The target is a DUF3805 domain-containing protein from Gammaproteobacteria, possibly just one domain of the full protein. Its binding site combines a patch of strands, a neighboring helix and several loops rich in acidic residues.

Target sequence: MTTANHPLWTAHCPQDWVMETDEDSVLLYDPDNGVGTLEISCFCKEDGSTTAEELLDLAADTIASGARRMDVNLGGMDGLLFFYTEEGMAWKEWYLAAGSCIFFITYDCPEELEGAEDDELVEIIGSLKIK

The binder was a nanobody, numbered here sequentially along its chain, and it started as: QVQLQESGGGLVQAGGSLRLSCAASGRISARDVVGWFRQAPGKEREFVAAILLFLGATNYADSVKGRFTISRDNAKNTVYLQMNSLKPEDTAVYYCAAKRLGRREYEYDYWGQGTQVTVSS

Here is the predicted structure of the unmutated complex.
Amino acid sequence: MTTANHPLWTAHCPQDWVMETDEDSVLLYDPDNGVGTLEISCFCKEDGSTTAEELLDLAADTIASGARRMDVNLGGMDGLLFFYTEEGMAWKEWYLAAGSCIFFITYDCPEELEGAEDDELVEIIGSLKIK
Amino acid sequence: QVQLQESGGGLVQAGGSLRLSCAASGRISARDVVGWFRQAPGKEREFVAAILLFLGATNYADSVKGRFTISRDNAKNTVYLQMNSLKPEDTAVYYCAAKRLGRREYEYDYWGQGTQVTVSS
């Protein structure tokens, strides 16, 4: 396990995974043996906790699309997970409340490989900590 | 469709302050993220700060944290970047840009023309 580090948060990820900064977000993937890409974005309010209503409002487009939806708790963060397929790719989207912060996280991989990295995704996301 | 226009750039001495404005025309959604980016000569464009308009929630690059503040006035469709304790290294063209949170194509799709900030020693 290595540490992925951002000004707002840290995470642990598998040793063979690399971290790339992409504008306001971070990409995590295994360049040699991986099948997909995890993208993590985070925004924090100055005060007040992120609420379930705020997560639903932020996810409104994905809800309207009819994507399959689950309530989740990962790393002590309550939130929403959505699944859909598009143009041969399997997608996951997370909206997670972390105190005054929100994580917006996406993952995509070829549809035929869906699930191949799920254990790694849960481990990485479950290790997120706000600094 | 959204059109973005930056203003407020100029020449300032090191240690000084400037406030940039990004005025939006057209439809801006609460789920939009507005970001500031900058590009110095010979360098790639880099992220400075972003704000999620609905919540006022923010994200700052490490190089500007504590010195720059991003804020919004949703009634005026305007996002601000307050830049304090400016350094010569902050000299760049500053751009505002917008993207929508959610679904698949999560990229900054709308860009302003840019405003020059020059910090002299």

All structures and binding outcomes here were computed, not measured. Each step made substitutions in the working design, the best nanobody up to that point, and was compared with it.

The first step changed K to N at position 99 and Y to L at position 106, both in CDR3. The lysine had formed a salt bridge with target D24, and the tyrosine had packed against target F104. The variant was predicted to bind far less tightly and could not be placed reliably. Losing a positive charge beside an acidic loop may have contributed.

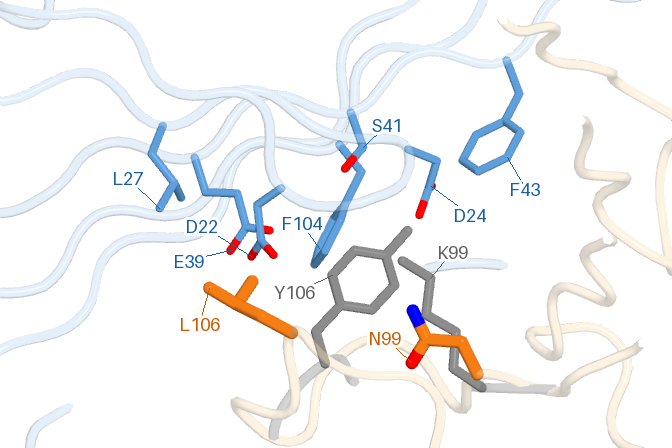
K to N at 99 and Y to L at 106, overlaid on the earlier pose near target D24 and F104, with old side chains gray, new ones orange and target residues blue. In every panel, a dashed line is a polar contact in that particular model; the text follows the consensus of the predictions, so the two can differ.

Next came V to Y at position 33 in CDR1 and G to N at position 102 in CDR3. The valine had rested on target F43, while the glycine grazed target E93, Y95 and F104. Predicted binding deteriorated sharply, leaving no trustworthy pose. Either larger side chain could have crowded the strands.

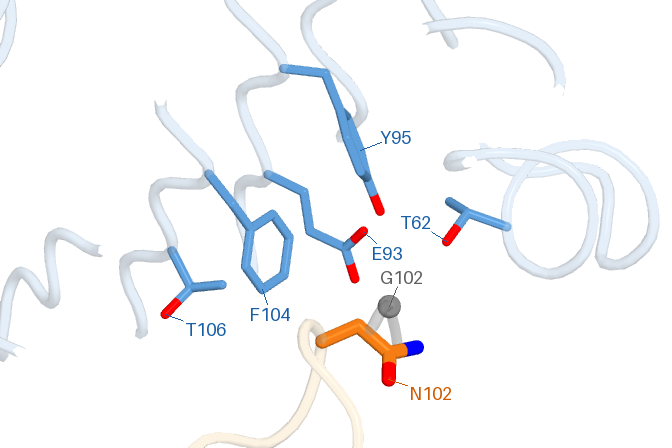
G to N at 102, with target E93, Y95 and F104.

The third step changed N to H at position 59 in CDR2 and Y to K at position 108 in CDR3. The asparagine had touched target L8 and F43 and hydrogen-bonded to the backbone of D24 and C42. The tyrosine had lain against target E23 and D24, hydrogen-bonding to the latter. The computed call was unfavorable. The nanobody shifted, histidine lost target L8 and the D24 backbone bond, and lysine found no lasting partner. Together, these losses probably loosened the hold on the acidic loop.

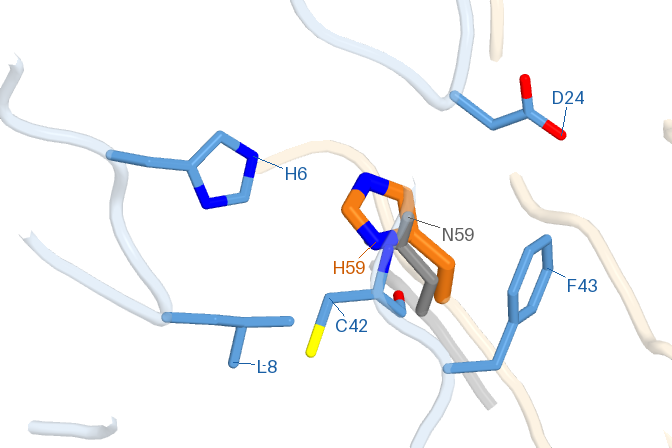
N to H at 59, with target L8, D24, C42 and F43.

Two substitutions were then revisited together, Y to L at position 106 and Y to K at position 108, replacing the rings on target F104 and on E23 and D24. The modelled complex was about as tight as before. Neither new residue held a contact, but the pose moved and binder R31 reached target T62 and E93, perhaps compensating. This result points to position 99 as the likelier problem in the first step.

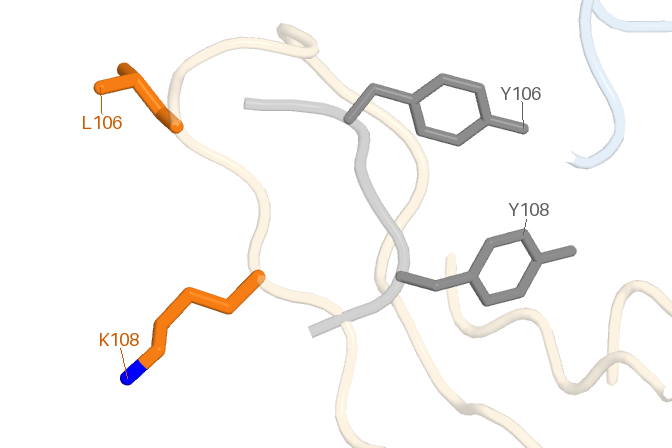
Y to L at 106 and Y to K at 108, with the old binder overlaid on the new pose and no target residue near enough to draw.

F to V at position 54 in CDR2 was paired with Y to W at position 108. The phenylalanine had packed on target D57, and the tyrosine on E23 and D24. In silico, affinity declined. Valine only brushed target L58, while tryptophan stayed against D24 but hydrogen-bonded to E23 instead. Binder N59 also lost its bond to target C42, so several small losses may have added up.

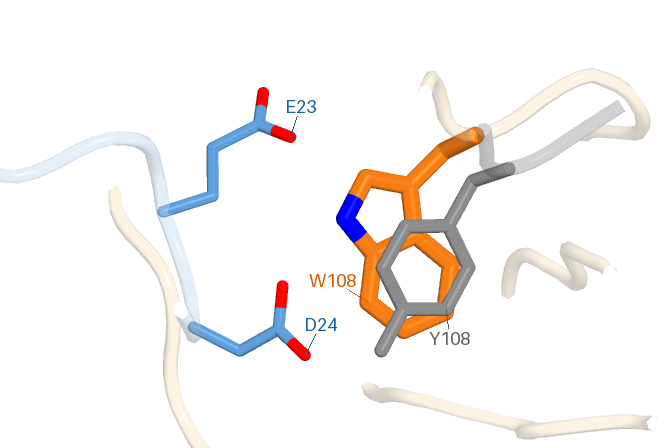
Y to W at 108, with target E23 and D24.

The sixth step changed L to F at position 55 and A to G at position 57, both in CDR2. The leucine had touched target K45 and E54, and the alanine F43, C44 and K45. This variant was predicted to bind more tightly and became the working design. Phenylalanine kept the leucine's partners and added target F43, T50, C101 and I102, while glycine made only light contact. The ring probably filled the space between helix and strands better, possibly with glycine making room.

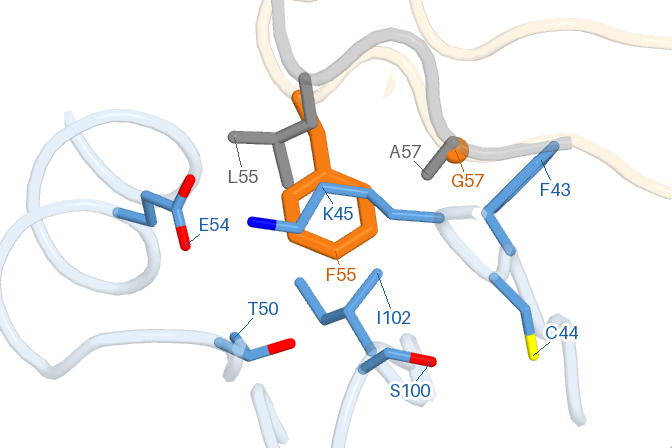
L to F at 55 and A to G at 57, with target F43, K45, T50, E54 and I102.

G to E at position 57 and G to D at position 102 followed. The first glycine had skimmed target F43, C44 and K45, and the second E93, Y95 and F104. Modelled binding fell steeply, and no dependable pose emerged. Added bulk, or negative charge facing an already acidic target, could explain it.

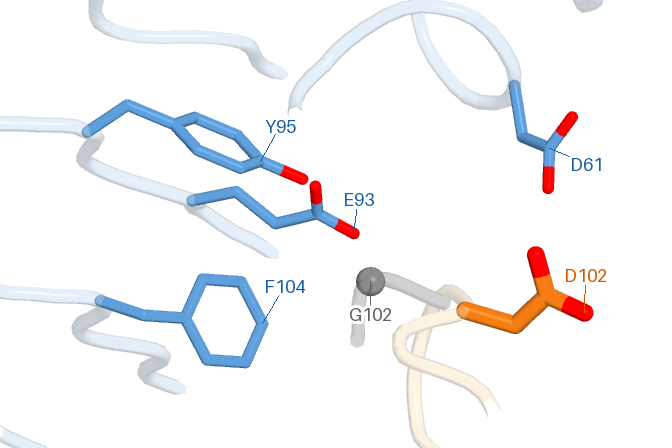
G to D at 102, overlaid on the earlier pose near target D61, E93, Y95 and F104.

In CDR3, R to P at position 100 came with R to G at position 104. The former arginine had no stable contact, while the latter formed salt bridges with target E86 and E87 and packed on W91. The computed verdict was neutral. Proline stayed uninvolved, and glycine made a backbone hydrogen bond to target Y84. Those salt bridges apparently added little, as is common for exposed charge pairs.

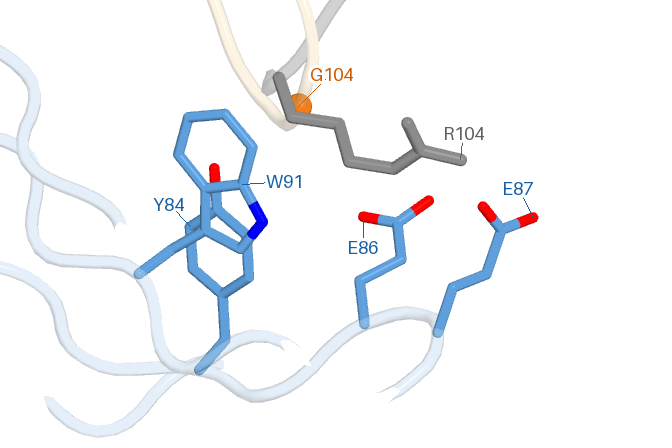
R to G at 104, with target Y84, E86, E87 and W91.

The ninth step changed R to P at position 103 and E to R at position 107, again in CDR3. The arginine had paired with target E86, and the glutamate had no regular partner. The predicted complex was tighter, and both substitutions were carried forward. Proline packed on target W91, while the new arginine formed salt bridges with D22 and E39 and lay against E23. Binder R31 also gained hydrogen bonds to the helix. Charge reversal beside an acidic cluster and a stiffer loop are both plausible contributors.

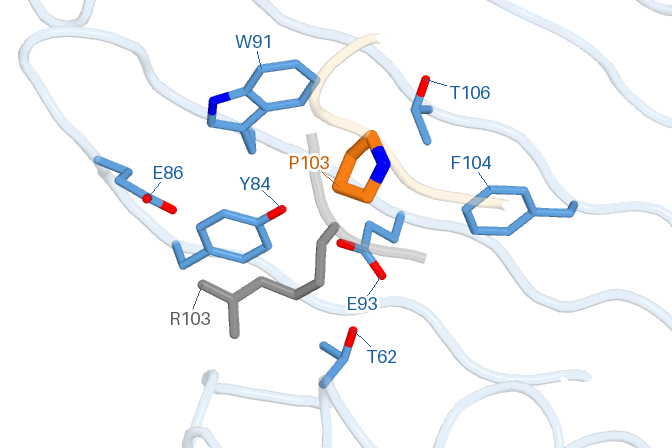
R to P at 103, with target E86, W91 and E93.

Then came F to L at position 55 and N to L at position 59. The phenylalanine had spanned the patch from target F43 to E54 and I102, and the asparagine had touched L8 and F43 while bonding to the D24 backbone. Computed affinity dropped substantially. Leucine at 55 retained only target E54, and leucine at 59 still packed but could not supply the hydrogen bond. Both losses likely mattered.

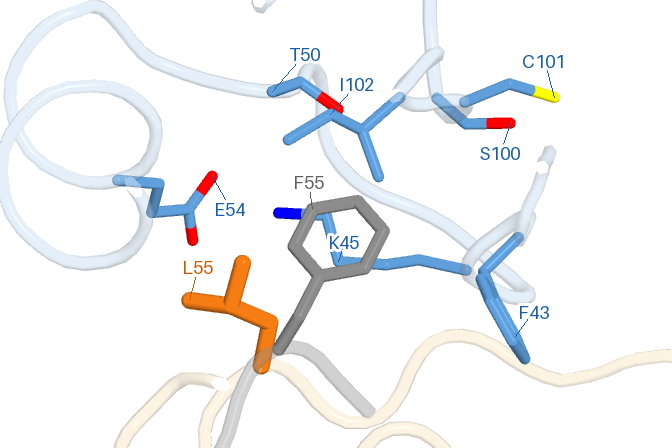
F to L at 55, with target F43, K45, T50, E54 and I102.

I to Y at position 51 in CDR2 was combined with Y to K at position 108. The isoleucine had hardly touched target F43, while the tyrosine held E23 and D24. The variant was expected to bind less tightly. The new tyrosine remained peripheral, and lysine again failed to engage, this time perhaps without enough compensation elsewhere.

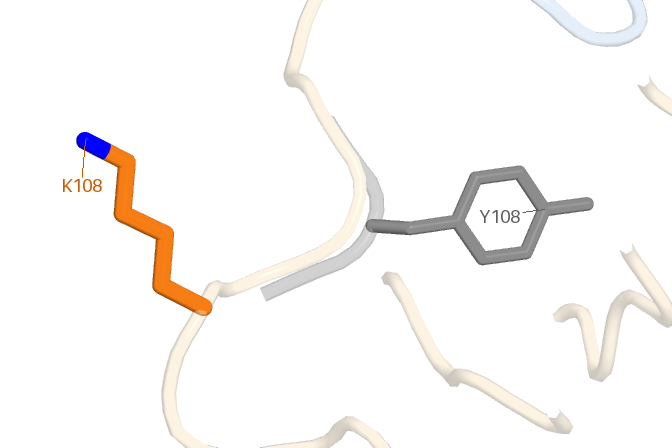
Y to K at 108, with the old binder overlaid on the new pose and no target residue within drawing range.

The twelfth step changed L to F at position 52 and T to A at position 58, both in CDR2. The leucine had packed on target F43 and L58. The threonine had hydrogen-bonded to the backbone of target C44 through both its backbone and its side chain. Predicted binding deteriorated markedly. Phenylalanine kept the same partners, but alanine lost C44, the pose shifted and binder R31 lost hydrogen bonds to the helix. The larger ring or the missing hydroxyl may have disturbed the pairing with the strand.

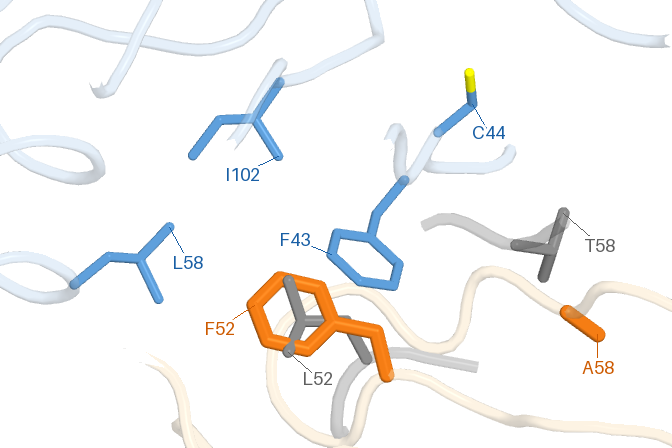
L to F at 52 and T to A at 58, with target F43, C44 and L58.

P to T at position 103 and R to Y at position 107 replaced the residues on target W91 and on the D22, E23 and E39 cluster. The modelled effect was unfavorable. Threonine made no persistent contact, and tyrosine just grazed target D22. Losing both the packing and the salt bridges is the likely explanation.

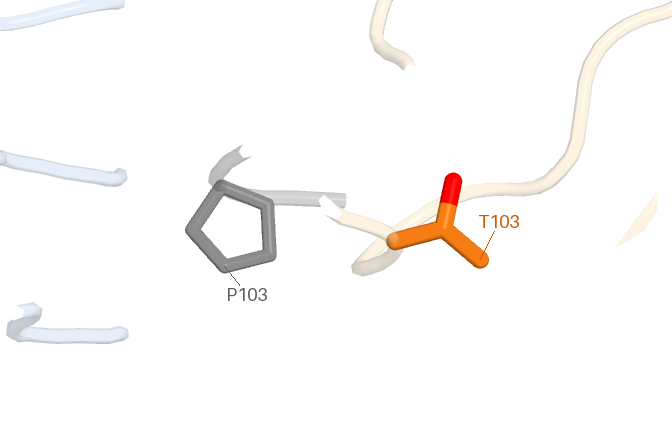
P to T at 103, with the old binder overlaid on the new pose and no target residue close enough to show.

K to G at position 99 was then paired with R to Y at position 107. The lysine had formed a salt bridge with target D24, and the arginine with D22 and E39. The complex was predicted to be much weaker, with no credible pose. This was a steeper fall than with the same tyrosine in the previous step, again suggesting that binder K99 was an anchor.

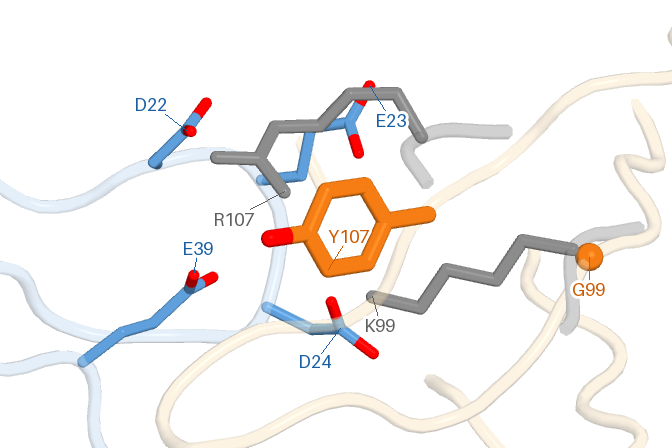
K to G at 99 and R to Y at 107, overlaid on the earlier pose near target D22, E23, D24 and E39.

The fifteenth step changed I to H at position 51, which had lightly touched target F43, and T to L at position 58, which had bonded to C44. In silico, affinity fell below the working design's. Histidine made no steady contact. Leucine preserved the backbone pairing and touched target E46 but lost the side-chain bond, consistent with a role for the threonine hydroxyl.

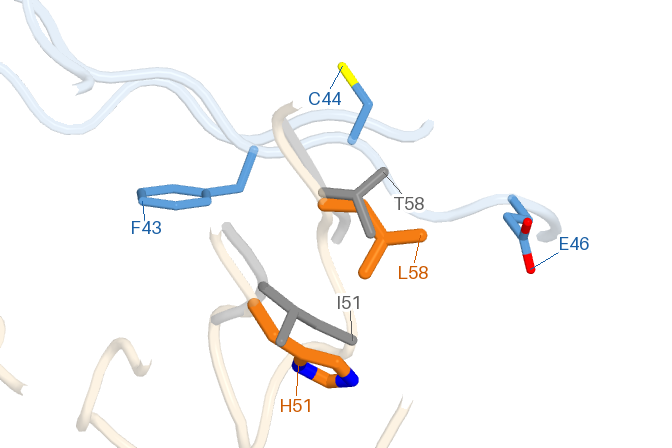
I to H at 51 and T to L at 58, with target F43, C44 and E46.

A to I at position 50 in CDR2 came with G to A at position 102. The alanine had brushed target D24 and F43, and the glycine F104. The variant was predicted to bind less tightly. Isoleucine packed on both of its neighbors, and the new alanine still only grazed target F104. However, binder V33 lost target F43 and binder F47 lost target D24, suggesting that the added bulk displaced existing contacts.

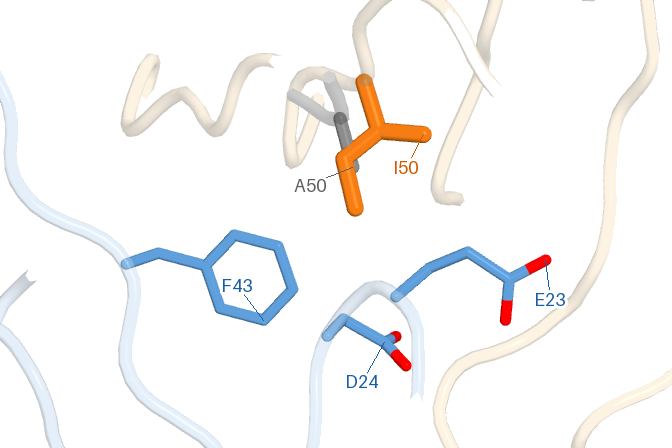
A to I at 50, with target E23, D24 and F43.

The seventeenth step changed F to M at position 54 and Y to N at position 106. By now, neither old residue had a stable contact. Computed binding improved, and both substitutions were kept. Methionine remained unengaged, but asparagine packed on target E39 and hydrogen-bonded to E39 and S41. A small polar side chain probably suited these polar strand residues better, although it was not tested alone.

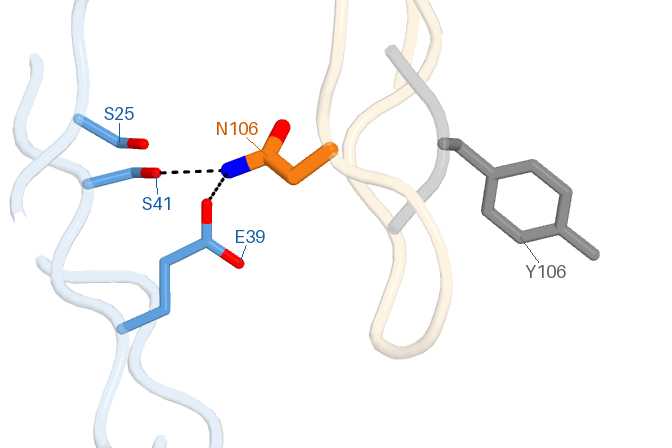
Y to N at 106, with target S25, E39 and S41.

That variant was the best overall, with a confidently modelled interface and far stronger predicted binding than the start. It carried binder M54, F55, G57, P103, N106 and R107: QVQLQESGGGLVQAGGSLRLSCAASGRISARDVVGWFRQAPGKEREFVAAILLMFGGTNYADSVKGRFTISRDNAKNTVYLQMNSLKPEDTAVYYCAAKRLGPRENRYDYWGQGTQVTVSS

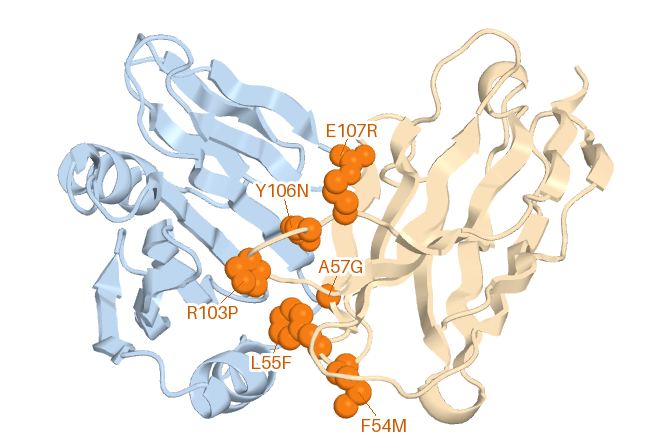
The whole final complex, with the target pale blue, the binder pale orange and side chains that differ from the start as orange spheres.

Because substitutions always came in pairs, credit to single positions remains an inference. At the hydrophobic center around target F43, L58 and I102, the predictions favor phenylalanine at binder position 55, supported by V33, L52 and L101. Along the strand edge, they favor binder T58 and N59, whose short polar side chains bond to the target backbone. For the target's acidic D22, E23, D24 and E39, they favor positive charge at binder positions 99 and 107, asparagine at 106 and, less firmly, tyrosine at 108. Binder R31 holds the helix and P103 rests on target W91, while the arginines at 100 and 104 looked dispensable when tested.

The predictions argue against removing binder K99, giving up the side-chain hydrogen bonds at 58 and 59, or adding bulk at 33, 50 and 52. They also favor keeping glycine at binder positions 57 and 102, and especially keeping acidic side chains out of them.